The target is a bacterial DUF86 domain-containing protein.

Target sequence: MLPEDKDAGFLWDIREASLDIIEFTSGRTFNEFESNKMVRFAVERQILVIGEAAKGISSALKVKTPGIPWGAIIAQRNILAHEYGEILVERVWRVAKDNIPELLKQIEPFIPDMPE

Starting binder: SEETERKKRDTRILLEAYVRDGSRAAARQALEITARDPDLWQDFIKQLNEARRERRAFLRAAGQ

Modelled complex:
Amino acid sequence: MLPEDKDAGFLWDIREASLDIIEFTSGRTFNEFESNKMVRFAVERQILVIGEAAKGISSALKVKTPGIPWGAIIAQRNILAHEYGEILVERVWRVAKDNIPELLKQIEPFIPDMPE
Amino acid sequence: SEETERKKRDTRILLEAYVRDGSRAAARQALEITARDPDLWQDFIKQLNEARRERRAFLRAAGQ
């Protein structure tokens, strides 16, 4: 029995937001990202969605998935809430290009059903 | 302005395609339409997150 039906939904939300981030940043350079405020805000919003979904993941699933850095994923939400300026833009870019693809790989095995 | 209202309509149409078909390219096109118009930004962000929730509900209900 899976820990909670809610876990599957939260994992789905994390995957879908991750895929959106990858799509929105695909083919862009950092300079293009830095100069496009609306793309940056859209990506930041999806990172917040991921953090909120991660807060909803059950303790049982978190115990069974020690390789997934749930605490760090949630903490990104707090950092985005308190940071501004050039430091935020570069951090958001690194999250989108480096951390999000890795997170997607890490959660994929735990998403219950992926019909073709 | 009339152009802004047209962009709002086009954004809605694109996000409806995202809900129905999962087209991330449509969502990206909606983002690019709004990127040059600050009046559209908050509406786009809200609509994108709502559309994802609607798409999730559709897929969960289908059992797929």
């Amino acid at each position: 029995m899976l820990p909670e039906d809610k876990d599957a939904g939260f994992l789905w939300d994390i995957r879908e937001a991750s895929l959106d981030i990858i799509e929105f940043t695909s083919g862009r350079t950092f300079n293009e990202f830095e100069s496009n405020k609306m793309v940056r805000f859209a990506v930041e919003r999806q990172i917040l969605v991921i953090g909120e979904a991660a807060k909803g993941i059950s303790s049982a699933l978190k115990v069974k998935t020690p390789g997934i850095p749930w605490g760090a994923i949630i903490a990104q939400r707090n950092i985005l809430a308190h940071e501004y300026g050039e430091i935020l833009v570069e951090r958001v870019w690194r999250v989108a290009k480096d951390n999000i693809p890795e997170l997607l790989k890490q959660i994929e095995p735990f998403i219950p059903d992926m019909p073709e | 302005s009339e152009e802004t209202e047209r962009k709002k309509r086009d954004t809605r149409i694109l996000l409806e395609a995202y809900v129905r078909d999962g087209s991330r390219a449509a969502a990206r096109q909606a983002l690019e339409i709004t990127a040059r118009d600050p009046d559209l930004w908050q509406d786009f962000i809200k609509q994108l997150n709502e559309a994802r929730r609607e798409r999730r509900a559709f897929l969960r209900a289908a059992g797929q």

All structures here are computed models, and all binding outcomes are predictions drawn from them, not measurements.

## Mutant 1

The binder edits are E32K, I45L and G63S. E32 forms a salt bridge with target R28, I45 packs against target A42 and R45, and G63 has no steady partner. The edits are predicted to make binding worse than in the starting design, our reference. No reliable pose emerges, though K32 plausibly repels its former partner.

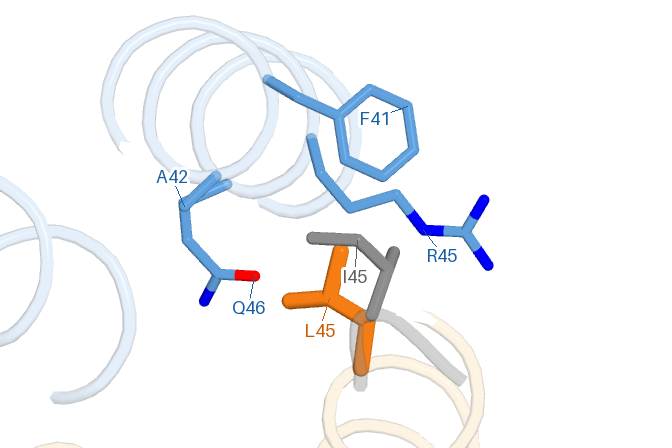
I45L near target F41, A42 and R45, with the old side chain gray, the new one orange and target residues blue. In every panel, a dashed line is a polar contact in that particular model; the description keeps to bonds found in a majority of the models.

## Mutant 2

Next come Y18H, F44K and R60Y. Y18 grazes target E16 and D20, R60 grazes target D5, and F44 has no consistent contact. The predicted result is a loss relative to the reference. The pose is uncertain, and these marginal contacts do not explain why.

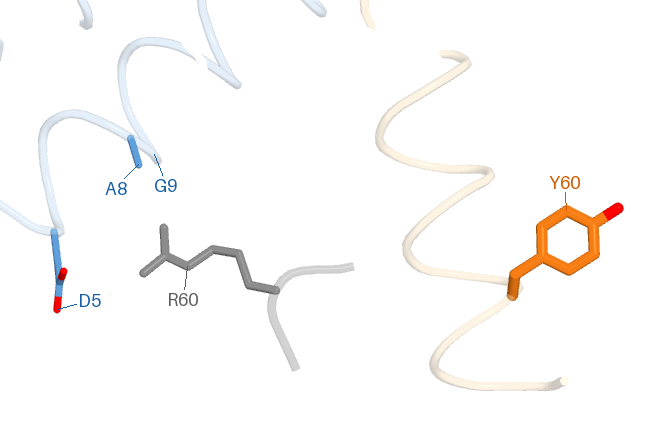
R60Y overlaid on the reference pose, near target D5, A8 and G9.

## Mutant 3

This mutant combines R28S, A35L and L59M. Binder R28 hydrogen-bonds to the target backbone at E23 and S26, while A35 touches target M38 and L59 target W12. The model suggests a less potent binder. Its placement is unresolved, but serine is probably too short to reach that backbone.

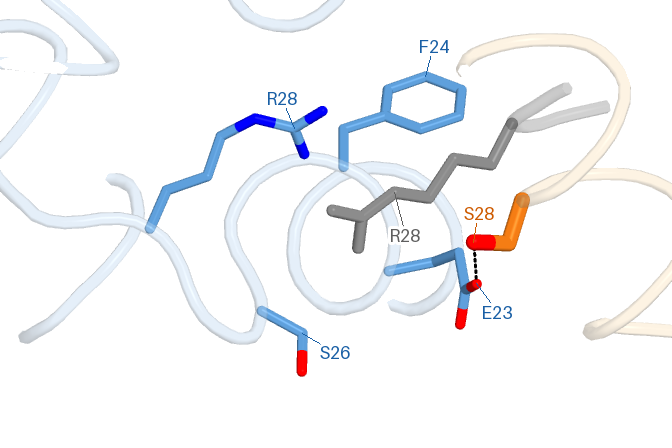
R28S near target E23, F24 and S26.

## Mutant 4

R24T, R28L and R56K replace arginines. R24 pairs with target E16 and D20, binder R28 holds the target backbone, and R56 pairs with target D13. The predicted interaction is weaker than the reference's, with no settled pose. Threonine and leucine cannot reproduce arginine's charged contacts, a likely cost.

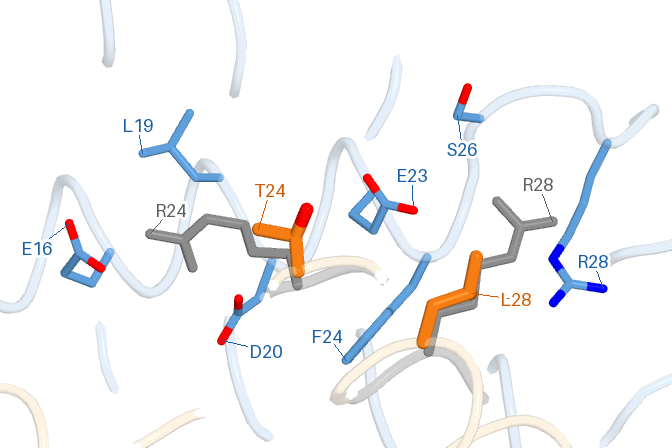
R28L and R24T overlaid on the reference pose, near target E16, D20, E23 and S26.

## Mutant 5

The sole edit is I45V, where isoleucine rests on target A42 and R45. The model expects greatly improved binding, and this becomes the reference. V45 packs against target F41 and R45. Nearby, binder W41, Q42 and F44 gain contacts with target K37, F41 and M38, respectively, while L31 loses target A42 and P38 loses target M38. Removing a methyl group may let the helix settle differently.

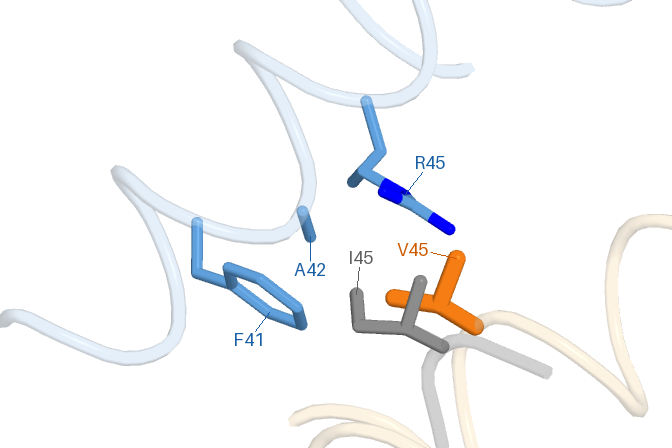
I45V near target F41, A42 and R45.

## Mutant 6

Here the edits are R24K, W41R and R52K. R24 and R52 both pair with target D20, and W41 lies against target K37, M38 and F41. This binder shows a large loss of predicted affinity and cannot be placed reliably. R41 may suit the greasy patch poorly, and lysine keeps arginine's charge but not its hydrogen-bonding geometry.

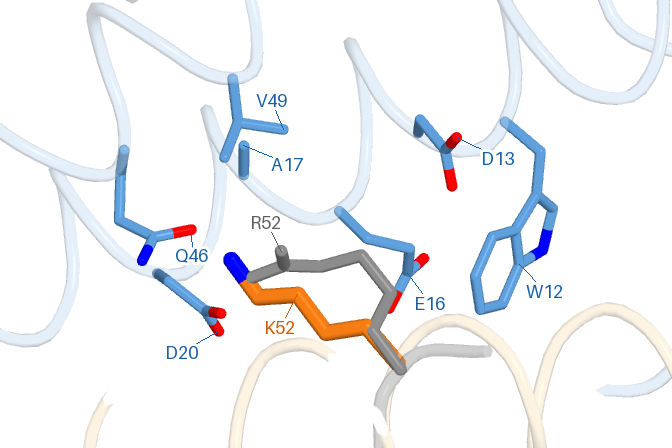
R52K overlaid on the reference pose, near target E16, D20 and Q46.

## Mutant 7

A27F, R28Y and R52Q come together. A27 touches target F24, binder R28 bonds to the target backbone, and R52 contacts target D20 and Q46. The edits are predicted to make binding much worse. With no dependable pose, crowding by the new rings around target F24 is only a guess.

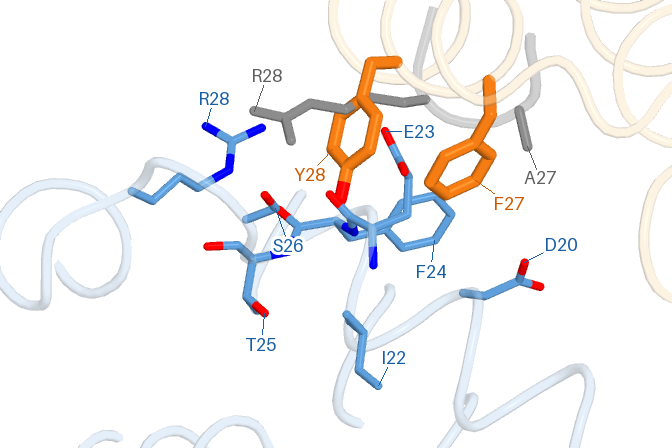
R28Y and A27F overlaid on the reference pose, near target E23, F24 and S26.

## Mutant 8

The edits are R24K, A35R and R56A. R24 bridges target E16 and D20, A35 touches target M38, and R56 engages target D13 and the G9 backbone. The computed result is a large loss against the reference, with no clear pose. Alanine forfeits the D13 salt bridge, and R35 may be too bulky.

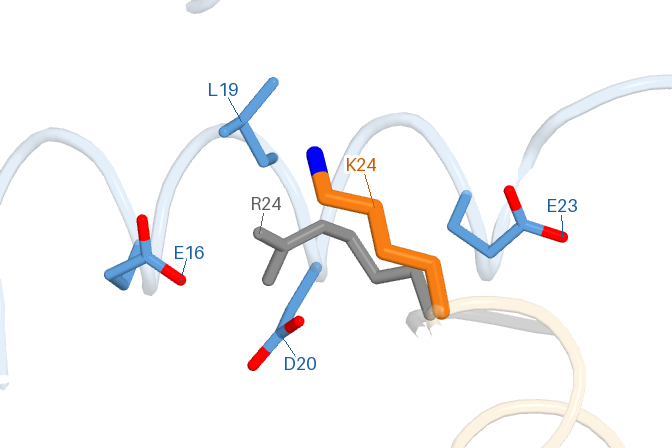
R24K overlaid on the reference pose, near target E16, D20 and E23.

## Mutant 9

This mutant carries A35R, W41R and R56K. A35 and W41 both contact target M38, and R56 pairs with target D13. The model suggests a far less potent binder and cannot position it. Added positive charge near target K37 and M38 may be unwelcome.

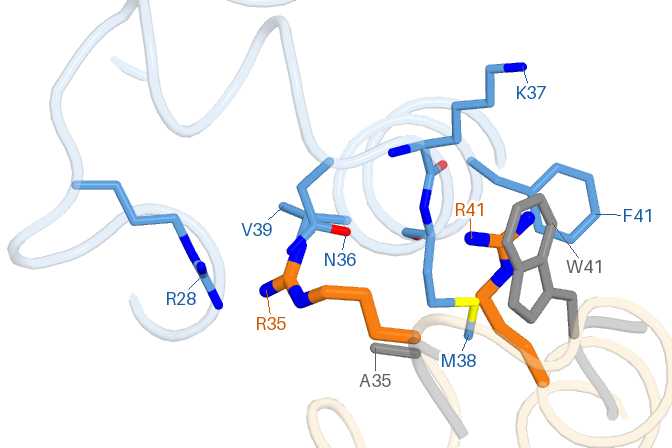
W41R and A35R overlaid on the reference pose, near target K37, M38 and F41.

## Mutant 10

Now come A25V, V45F and R60W. A25 brushes target E23, V45 packs against target F41 and R45, and R60 has no stable partner. The predicted interaction is stronger, so all these edits enter the reference. F45 spreads across target M38, F41, A42 and R45, W60 reaches target A8 and M114, and V25 stays peripheral. Extra nonpolar packing may outweigh the contacts lost by binder A27 and Q42.

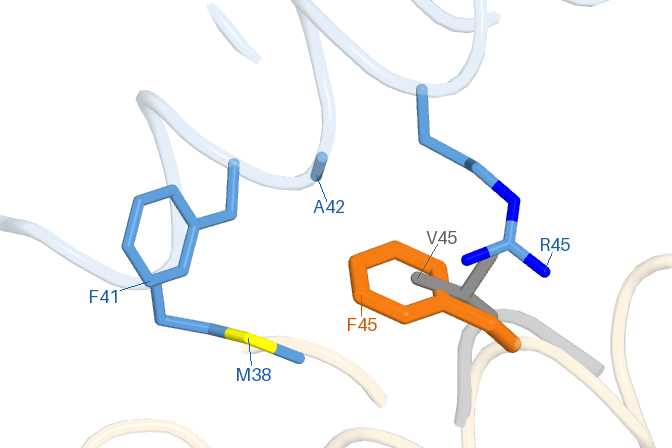
V45F near target M38, F41, A42 and R45.

## Mutant 11

The edits are L31I, F45A and W60E. L31 rests on target F24 and M38, F45 covers the patch around target F41, and W60 touches target A8 and M114. The model expects sharply diminished binding and offers no trustworthy pose. Alanine may leave the patch underfilled, though the other edits could contribute.

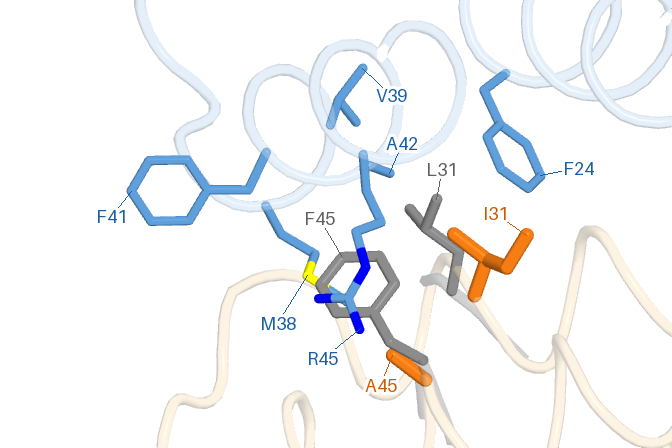
L31I and F45A overlaid on the reference pose, near target F24, M38 and F41.

## Mutant 12

N49D accompanies W60R. N49 has no steady contact, while W60 lies against target A8 and M114. The binder shows a gain in predicted affinity and becomes the reference. D49 forms a salt bridge with target R45, whereas the restored R60 finds no lasting partner. The new charge pair is the likelier cause, although neither edit is tested alone.

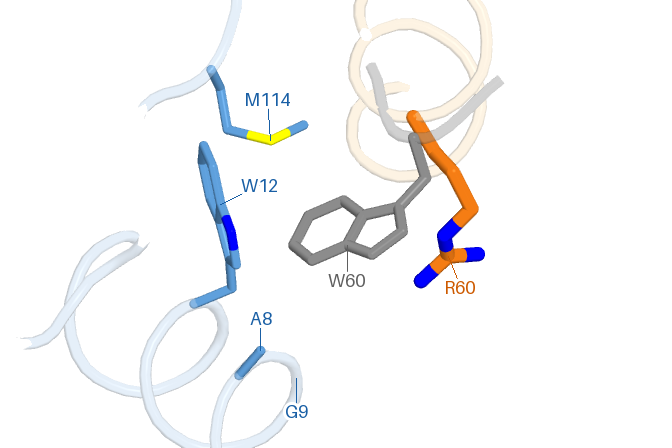
W60R near target A8, G9 and M114.

## Mutant 13

This mutant has Y18H, R24F and D49E. Y18 hydrogen-bonds to target E16, R24 pairs with target E16 and D20, and D49 with target R45. The edits are predicted to make binding far worse. The pose is unreliable, but a phenyl ring is probably a poor substitute for arginine among acidic residues.

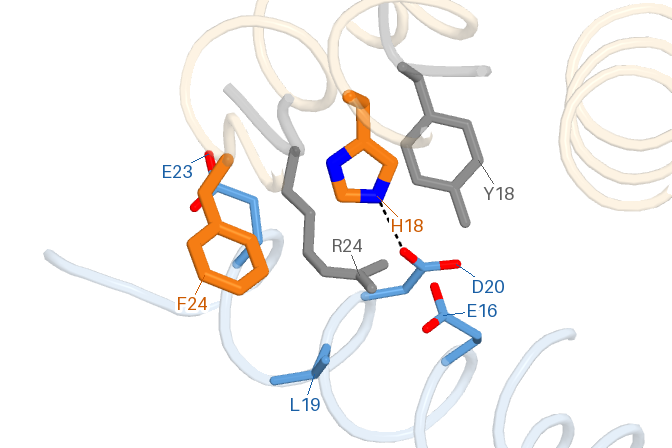
R24F and Y18H near target E16, D20 and E23.

## Mutant 14

The edits are E32D, F45V and R52I. E32 pairs with target R28, F45 covers the patch around target F41, and R52 contacts target E16, A17, D20 and Q46. The predicted result is a gain, making this the reference.

D32 keeps the salt bridge, V45 touches target M38 and F41, and I52 packs against target R45 and Q46. Binder Y18 now hydrogen-bonds to target D20, perhaps compensating for R52, and A27 regains target F24, while binder R28, A35 and W41 shed some packing. The shorter side chains may fit better together, but none earns individual credit.

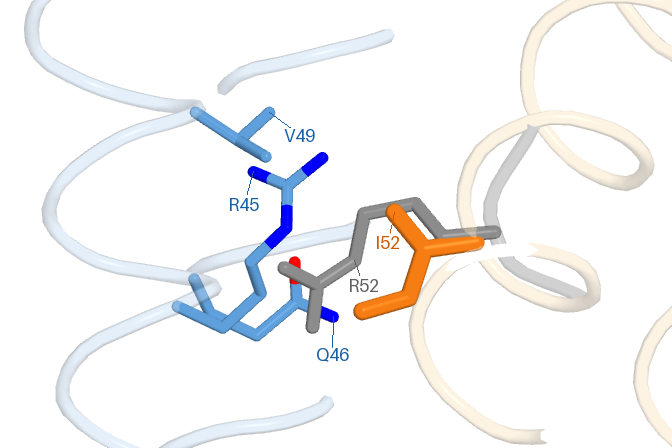
R52I near target R45, Q46 and V49, with the old binder overlaid on the new pose.

## Mutant 15

Y18R, R24L and R56S are combined. Y18 bonds to target D20, R24 pairs with target E16 and D20, and R56 with target D13. The model suggests a much less potent binder, without a convincing pose. R18 apparently cannot make up for the salt bridges given up.

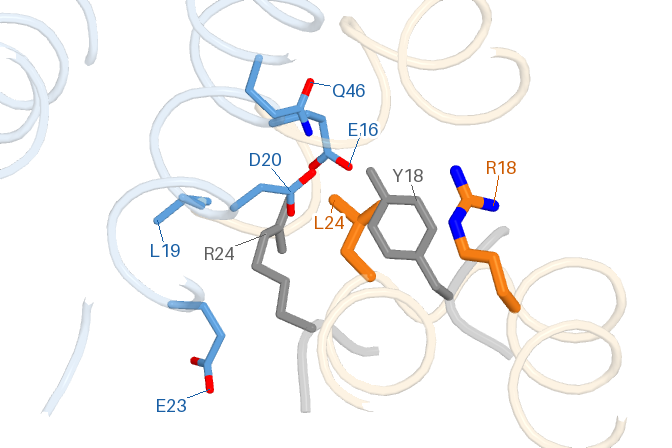
R24L and Y18R overlaid on the reference pose, near target E16, D20 and E23.

## Mutant 16

L31D acts alone, on a leucine nestled among target F24, M38, V39 and A42. The predicted interaction is far weaker than the reference's. No credible pose remains, probably because burying a carboxylate among nonpolar side chains strips its water without supplying a partner.

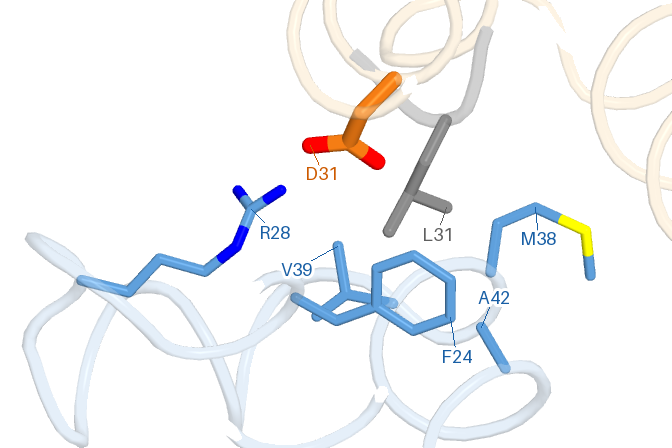
L31D overlaid on the reference pose, near target F24, M38, V39 and A42.

## What the predictions favor

The best design is mutant 14, which carries A25V, E32D, I45V, N49D and R52I and is predicted to bind far better than the start.

Final binder: SEETERKKRDTRILLEAYVRDGSRVAARQALDITARDPDLWQDFVKQLDEAIRERRAFLRAAGQ

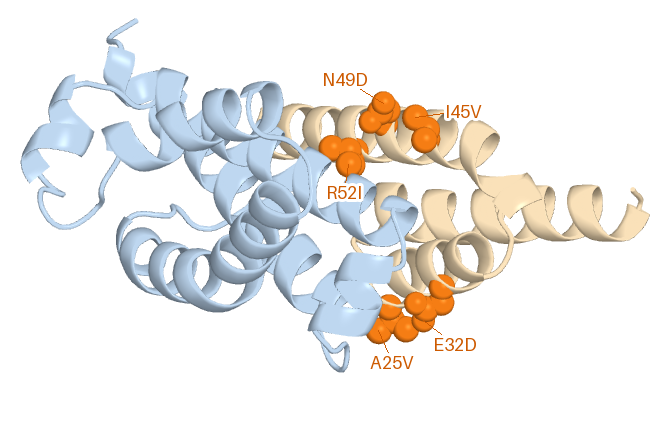
The final complex, with the target pale blue, the binder pale orange and side chains that differ from the start as orange spheres.

The predictions favor nonpolar packing on target F24, M38, V39, F41 and A42, supplied by binder A27, L31, W41, V45 and L48. Single edits give the firmest lessons: position 31 prefers leucine to aspartate, and position 45 prefers valine to isoleucine, although phenylalanine also appears there in an improved mutant.

Around this patch, the models favor complementary polar groups. Binder R24 and Y18 meet the acidic stretch at target E16 and D20, R56 and R60 pair with target D13, and binder R28 hydrogen-bonds to the target backbone. Acidic D32 and D49 answer target R28 and R45, while position 52 accepts isoleucine.

The predictions argue against putting charge into the nonpolar patch, enlarging A35, or replacing binder R24, R28 or R56, even with lysine at 24 or 56. Apart from L31D, these warnings rest on combined edits and are less certain.